Side-chain recognition between a nanobody and a carboxymuconolactone decarboxylase-like protein

The target, a carboxymuconolactone decarboxylase-like domain-containing protein from Mycobacteriales: MTNENGQRAAAGLATMRGMLGPEVVERLTKRNEIAPNWHRWTTEVLFGDAWQGADLDLRTRSMITVAALIPLSFPRELGLHMRGALHNGVTIEELAAIIQHVGFYAGWPAAGQSLNILTEIASETVDDHVS

The starting nanobody: QVQLVESGGGLVQAGGSLRLSCAASGSISNIVAMGWYRQAPGKQREVVATSLGGTILLYADSVKGRFTISRDNDKNTVDLQMNNLKPEDTADYYCRAYLYLTGEGASHYWGQGTQVTVSS

Modelled complex:
């Protein structure tokens, strides 16, 4: 019998797959014996409930999440959420604008590092030569 | 299941113009980049112009000032207006897109190509 937690788990997994890709989803949803609720809360609460709210759409939530990560010194997580934002319809131009805006309030060095990450992501979209 | 379809290639005299068009179809969540590559006989395929996002336009040095890329996000199309064509522009031209399918990660997709021949 499907219950509310099962519905949240399914919604959470779908959002995670689109935003983060299958390898990251597998890692984040693996059972953690030291912290047995970690994977369940990540799937059912963070992505399955908080990210499902109708008050902010997925695109807006991605922009907010990217903005919050810029000053926090988690570059891998920032890169993942920049890619998730692109999945959710945010553009490269908008990500660059967010980085520069946040830099005026949270520090130019953090913004510069974030811009390097975005530049690396953008470089994946274009190659000078292709075999 | 993404499909990129090019049109507009052909034979033109040096100094002339051509307009290429490419349309993307499929279950697309977002197109991050769309652009044009070309491959002349015996050479590597090289970037010509790319529309990154909606407004960032990148051009190879060899075509800057002569070619103009434009993108219509509502129709998922990218066009390449090629003016003042030269014999060295002769190549197969390929549409390329970097895009997300709904519920999946991003990948590069290629069109099948269209031939442009510029005669002296």
């Amino acid at each position: 019998m499907t219950n509310e937690n099962g519905q949240r788990a399914a919604a959470g997994l779908a959002t995670m797959r689109g935003m983060l890709g299958p390898e990251v989803v597998e890692r984040l949803t693996k059972r953690n014996e030291i912290a047995p609720n970690w994977h369940r809360w990540t799937t059912e609460v963070l992505f399955g409930d908080a990210w499902q709210g109708a008050d902010l759409d997925l695109r807006t939530r991605s922009m907010i999440t990217v903005a919050a990560l810029i000053p926090l010194s988690f570059p891998r997580e920032l890169g993942l959420h920049m890619r998730g934002a692109l999945h959710n319809g945010v553009t490269i131009e908008e990500l660059a604008a967010i980085i520069q805006h946040v830099g005026f309030y949270a520090g130019w060095p953090a913004a510069g590092q974030s811009l390097n990450i975005l530049t690396e992501i953008a470089s994946e979209t274009v190659d000078d030569h292709v075999s | 299941q993404v499909q990129l379809v090019e049109s507009g290639g052909g034979l033109v005299q040096a100094g002339g113009s051509l307009r290429l068009s490419c349309a993307a179809s499929g279950s697309i969540s977002n197109i991050v980049a769309m652009g044009w590559y070309r491959q002349a006989p015996g050479k590597q395929r090289e970037v010509v112009a790319t529309s990154l996002g909606g407004t960032i336009l990148l051009y190879a040095d060899s075509v800057k000032g002569r070619f103009t890329i434009s993108r219509d996000n509502d129709k998922n199309t990218v066009d390449l207006q090629m003016n003042n064509l030269k014999p060295e522009d002769t190549a197969d031209y390929y549409c390329r897109a970097y895009l997300y399918l709904t519920g999946e990660g991003a990948s590069h997709y290629w069109g099948q190509g269209t031939q442009v021949t510029v005669s002296s």

Both chains are numbered sequentially, without an antibody numbering scheme. All structures and outcomes were computed, and none was measured.

The site centred on two stretches of the target. The first ran from helical R83, L86 and H87 through a short loop to helical I92 and E93, and met all three of the binder's CDR loops. The second was the tail, from E124 to S131. There the binder's R96 formed a salt bridge with D127, while framework residues R45 and V47 paired backbone to backbone with V130 and D128. Each trial edited the best design so far, the incumbent, and was judged against it.

In trial 1, L52S + T55Q + R96Y seemed, in the model, to strongly disfavor complex formation. In CDR2, L52 had rested against the target's I92 and T125, and T55 had hydrogen-bonded to E93. In CDR3, R96 had paired with D127. The variant could not be placed reliably, so the loss of hydrophobic bulk, the altered polar side chain and the missing charge all remained possible causes.

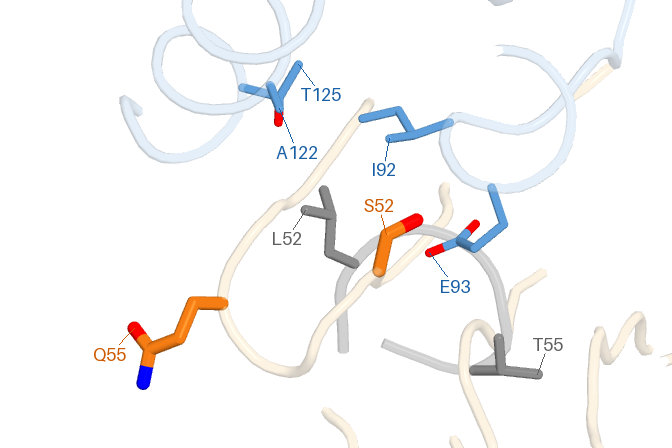
L52S + T55Q near the target's I92, E93 and T125, with old side chains gray, new ones orange and target residues blue. Throughout, dashed lines are the polar contacts of just the one model drawn; the text follows the consensus of the predictions, so the two can differ.

For trial 2, G54L + Y98K + L101D, the predicted verdict was very unfavorable. The backbone of G54 in CDR2 had bonded to the target's E93, while in CDR3 Y98 had covered T125 and L101 had grazed H87. No dependable pose emerged. Trading an aromatic ring for a flexible, charged chain may have cost packing, but that edit was not isolated.

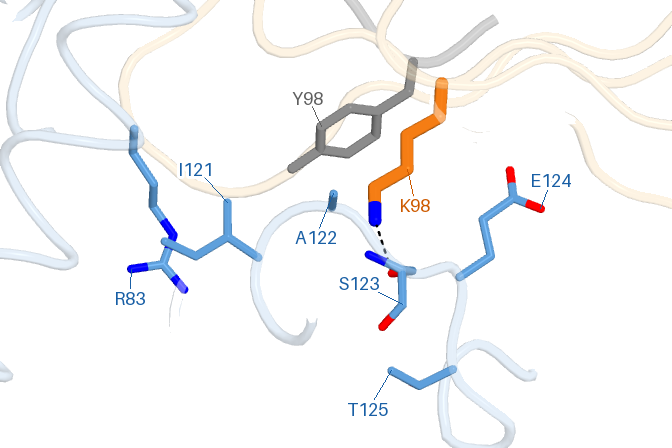
Y98K beside the target's R83 and I121 through T125.

Trial 3, T50A, probably gave a better binder, according to the prediction. This CDR2 position touched the target's V126 both before and after. The binder's L58 now reached V126 too, and Q44 met H129, although L52 left T125. A small side chain without a hydroxyl plausibly suited the nonpolar valine and let the tail settle closer. The variant became the incumbent.

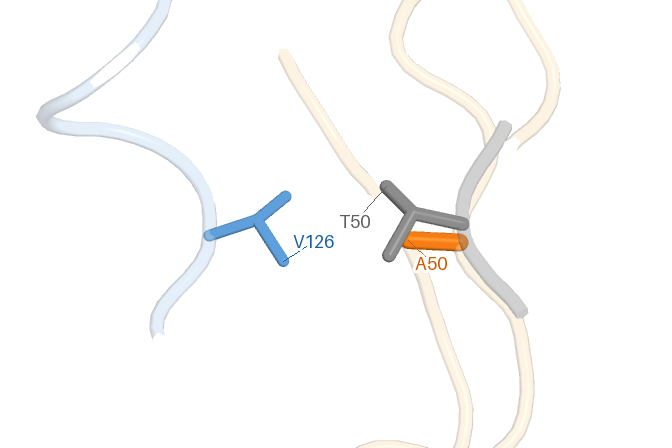
T50A next to the target's V126.

All told, the Y98P + G103K variant of trial 4 was expected to bind much more weakly. In CDR3, Y98 had lain on the target's T125 and G103 had made a backbone hydrogen bond to H87. The model found no trustworthy arrangement. Proline restricts the backbone and lysine needs room that glycine does not, so either could have distorted the loop.

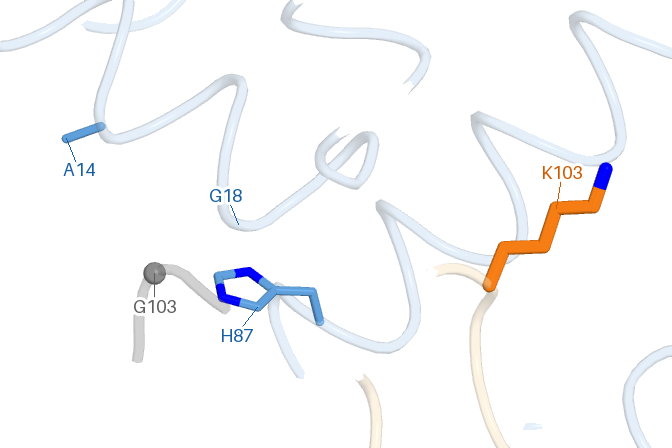
G103K near the target's A14, G18 and H87, with the variant laid onto the earlier design's pose.

In trial 5, the computed effect of G105P on affinity was detrimental. The CDR3 glycine had no lasting contact, whereas proline reached the target's P22. In CDR1, however, S29 lost its hold on H87 and N30 lost contact with G89. In this background, a stiffer CDR3 apparently gained a peripheral contact at the expense of more central ones.

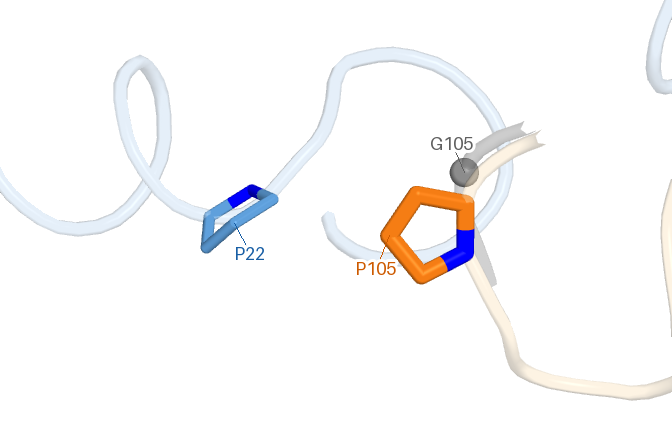
G105P beside the target's P22.

In trial 6, S29I + G53Q + T55R was predicted to disfavor complex formation. In CDR1, isoleucine still touched the target's H87 but could not make serine's hydrogen bond. In CDR2, Q53 reached T91, where glycine had only brushed E93, and R55 formed a salt bridge with E93. Meanwhile the binder's N30 let go of G89 and V90, and the hydrogen bond from Y37 moved from D127 to V126. These shifts may have outweighed the gains.

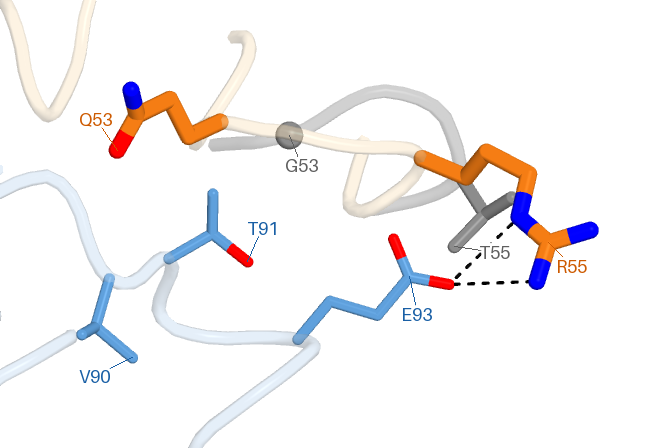
T55R and G53Q near the target's V90, T91 and E93.

For trial 7, G53Q + T102A, the computed verdict was strongly unfavorable. G53 in CDR2 had only skimmed the target's E93, as T102 in CDR3 had H87. No reliable complex was found, and such faint contacts do not explain so large a decline.

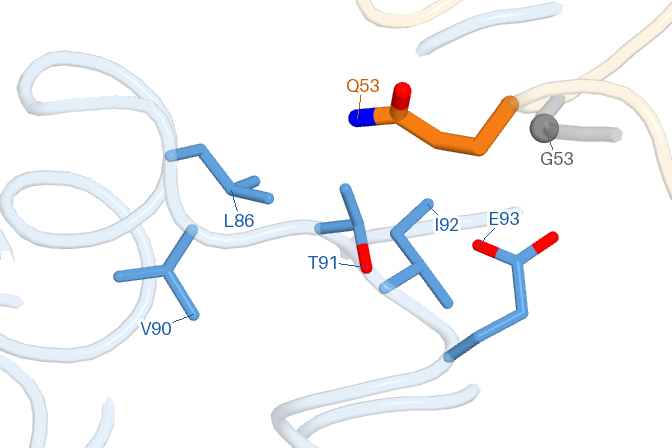
G53Q near the target's L86 and V90 through E93.

Trial 8, L101R + S107K, probably gave a much worse binder in the model. L101 had been marginally in touch with the target's H87, S107 had no regular partner, and neither new CDR3 side chain found one. The CDR1 contacts of S29 with H87 and N30 with G89 disappeared, which suggests an indirect disturbance with no new salt bridge to offset it.

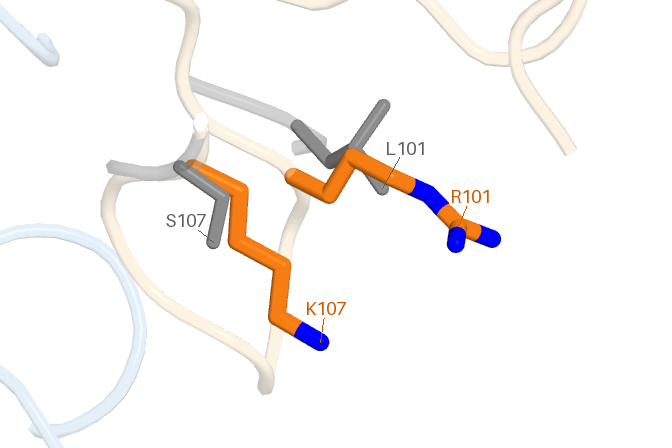
L101R + S107K, with no target residue close enough to be drawn.

Overall, the G53Q + G105P variant of trial 9 was predicted to bind far more weakly. Q53 reached the target's T91, P105 met P22, and the binder's A33 touched T125, while S29 no longer leaned on H87. The result was poorer than with G105P alone, implicating glutamine in this background, although the contacts do not account for the size of the loss.

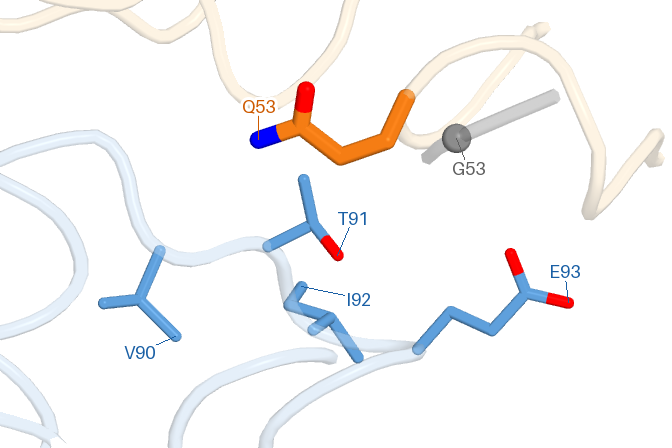
G53Q beside the target's V90, T91, I92 and E93.

In trial 10, the expected effect of A50T + L101Q on affinity was severely detrimental. Threonine returned opposite the target's V126, and a polar amide replaced the leucine at the edge of H87. The pose became uncertain. The reversal agreed with trial 3, but threonine had supported a defined complex in the starting design, so L101Q probably contributed.

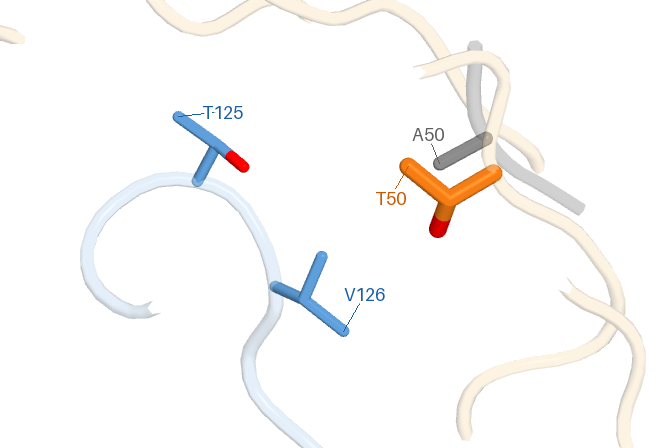
A50T near the target's T125 and V126.

In trial 11, T55R seemed to leave predicted complex formation about unchanged. Arginine kept the backbone hydrogen bond to the target's E93 and replaced threonine's side-chain hydrogen bond with a salt bridge and some packing. An exposed ion pair must pay for shedding water and ordering a long side chain, which may explain the even exchange. The incumbent kept T55.

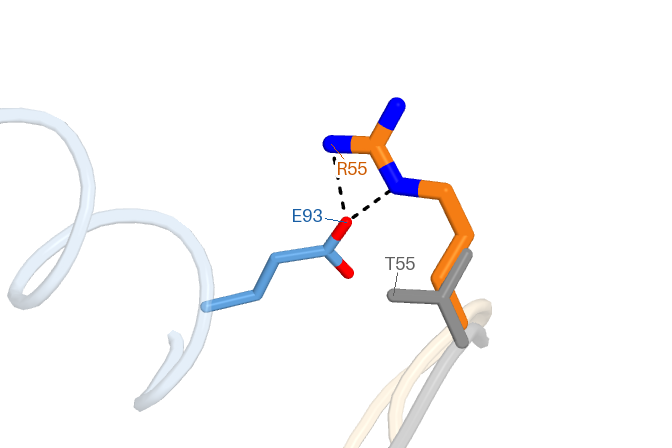
T55R next to the target's E93.

For trial 12, A50L + G103Y, the modelled verdict was very unfavorable. Both edits put bulk where very small residues had met the target, A50 at V126 and G103 at H87. No credible pose resulted. Crowding would fit the other enlargements tried at these positions, though none of those was tested alone either.

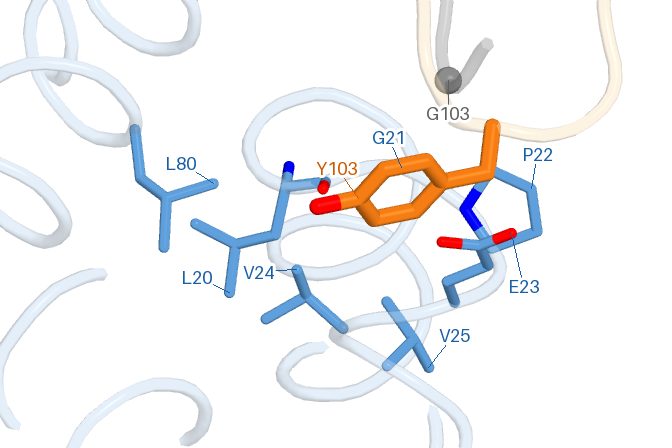
G103Y near the target's L20 through V25 and L80, with the variant laid onto the earlier design's pose.

Trial 13, L52I + Y98N, was predicted to give a much worse binder. L52 had lain against the target's I92 and V126, and Y98 against T125. The variant had no well-defined placement. Isoleucine branches closer to the backbone than leucine, and asparagine lacks tyrosine's broad face, so either could have spoiled the fit.

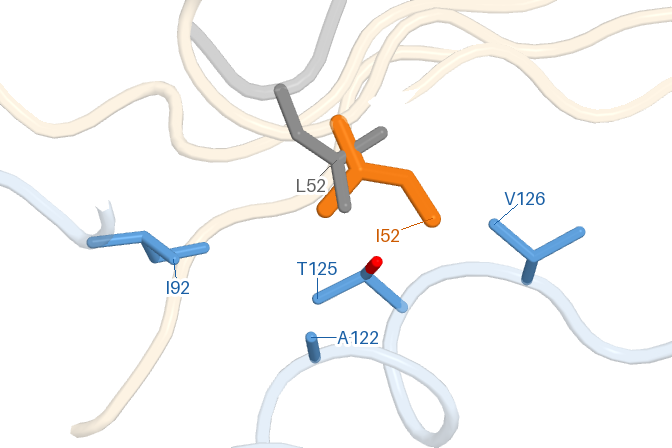
L52I among the target's I92, A122, T125 and V126.

On balance, the G54F + T55R + T102A variant of trial 14 was expected to bind more weakly. F54 made a backbone hydrogen bond to the target's E93, which glycine had only grazed in the incumbent. The binder's I56 added another, and R55 formed its salt bridge. A102 lost threonine's faint contact with H87, however, and S29, N30 and Q44 loosened from H87, V90 and H129. Gains around E93 apparently did not cover losses elsewhere.

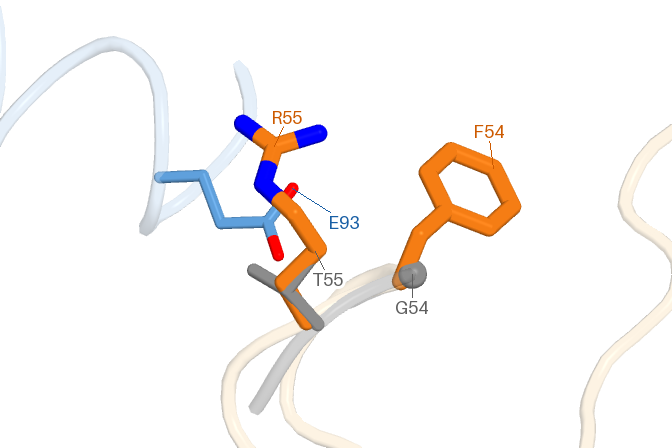
T55R and G54F beside the target's E93.

In trial 15, the predicted effect of S29I + G54F + G105P on affinity was beneficial. I29 kept contact with the target's H87 without serine's hydrogen bond. F54 lay against T91 and bonded through its backbone to E93, while P105 had no consistent partner. The binder's R45 gained packing with V130, though the links from N30 to V90, L58 to V126 and G103 to H87 lapsed. Added nonpolar surface may have helped, but each edit had appeared in a poorer variant, so the credit belonged to the combination. All three were carried forward.

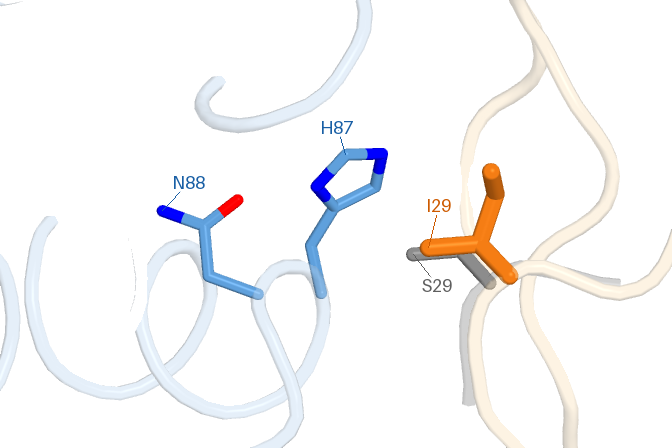
S29I near the target's H87 and N88.

In trial 16, G53Q + L58R seemed, by computation, to favor complex formation. Q53 turned a glancing contact into packing on the target's T91 and a backbone hydrogen bond to E93. At the end of CDR2, where leucine no longer had a steady partner, R58 formed a salt bridge with D128. The binder's N30 regained V90, and L52 and F54 closed on E93, while V32, L52 and I56 gave up some hydrophobic contacts. Since G53Q had so far accompanied only losses, the new charge pair or the changed background may have been decisive. Both edits entered the incumbent.

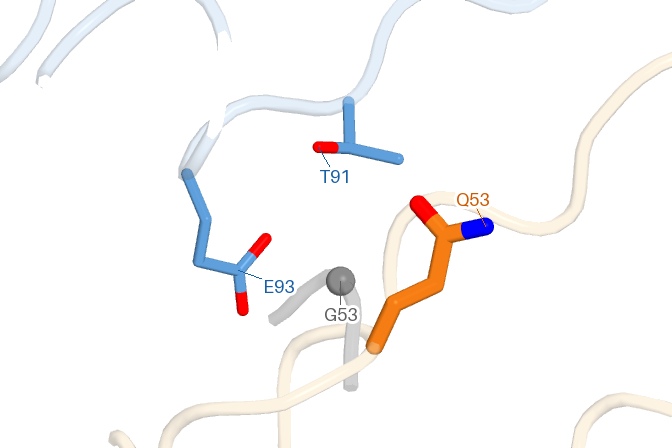
G53Q beside the target's T91 and E93.

For trial 17, V32L + T55D + R58S, the predicted verdict was strongly unfavorable. V32 in CDR1 had fitted against the target's I92, T55 had bonded to E93, and R58 had paired with D128. No pose could be trusted. Aspartate would be expected to repel E93, serine could not keep the salt bridge, and leucine may have crowded I92, but their shares were unresolved.

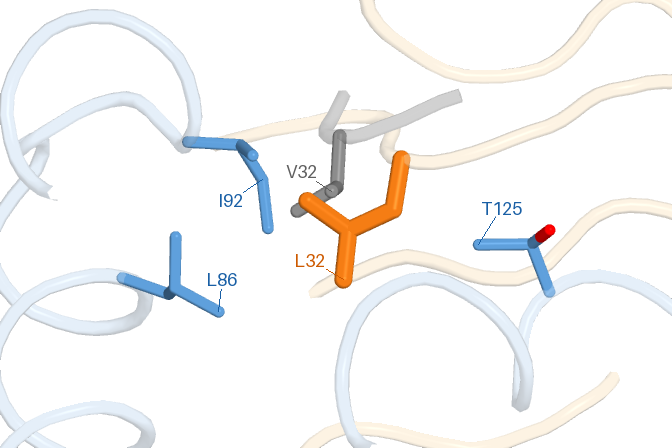
V32L among the target's L86, I92 and T125.

The best design was that of trial 16, carrying S29I + T50A + G53Q + G54F + L58R + G105P. It was predicted to bind far better than the start, with a confidently modelled interface in which G103 again bonded to H87 and P105 touched P22.

Its sequence: QVQLVESGGGLVQAGGSLRLSCAASGSIINIVAMGWYRQAPGKQREVVAASLQFTILRYADSVKGRFTISRDNDKNTVDLQMNNLKPEDTADYYCRAYLYLTGEPASHYWGQGTQVTVSS

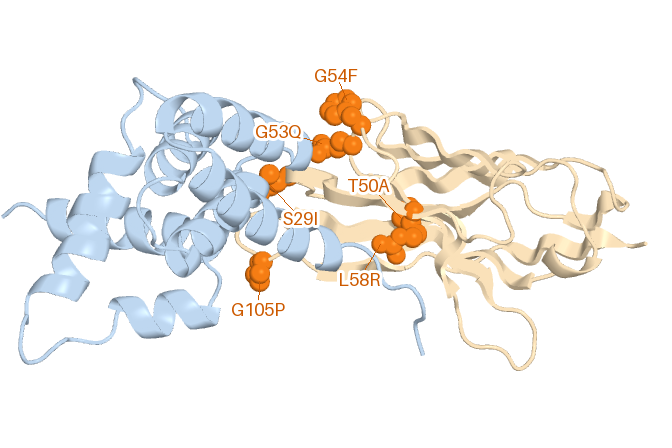
The final complex, with the target pale blue, the binder pale orange and side chains that differ from the start as orange spheres.

Along this target's tail, the predictions favor a small nonpolar residue at binder position 50 facing V126, and arginines at 96 and 58 facing D127 and D128. The binder's Y98 and H108 cover T125, while framework residues Y37, R45, V47 and W110 hold the rest of the tail, largely through hydrogen bonds to its backbone and packing on V130.

At the helical patch, the predictions favor hydrophobic V32 and L52 against the target's I92, and N30 bonding to the backbone of L86 and V90. Aromatic Y100 lies across L86 and H87, and G103 bonds to H87. Binder positions 53 to 55 engage E93 mainly through their backbone, with threonine or arginine serving about equally at 55. I29, Q53, F54 and P105 were favored only in particular combinations.

The predictions argue against bulk at 50 or 103, replacing L52, Y98 or L101, an acid facing E93, and removing the arginines that meet the tail, although these warnings rest mostly on grouped edits. They also discourage buying a new contact at the cost of CDR1's hold on the target from H87 to V90, unless enough is gained elsewhere.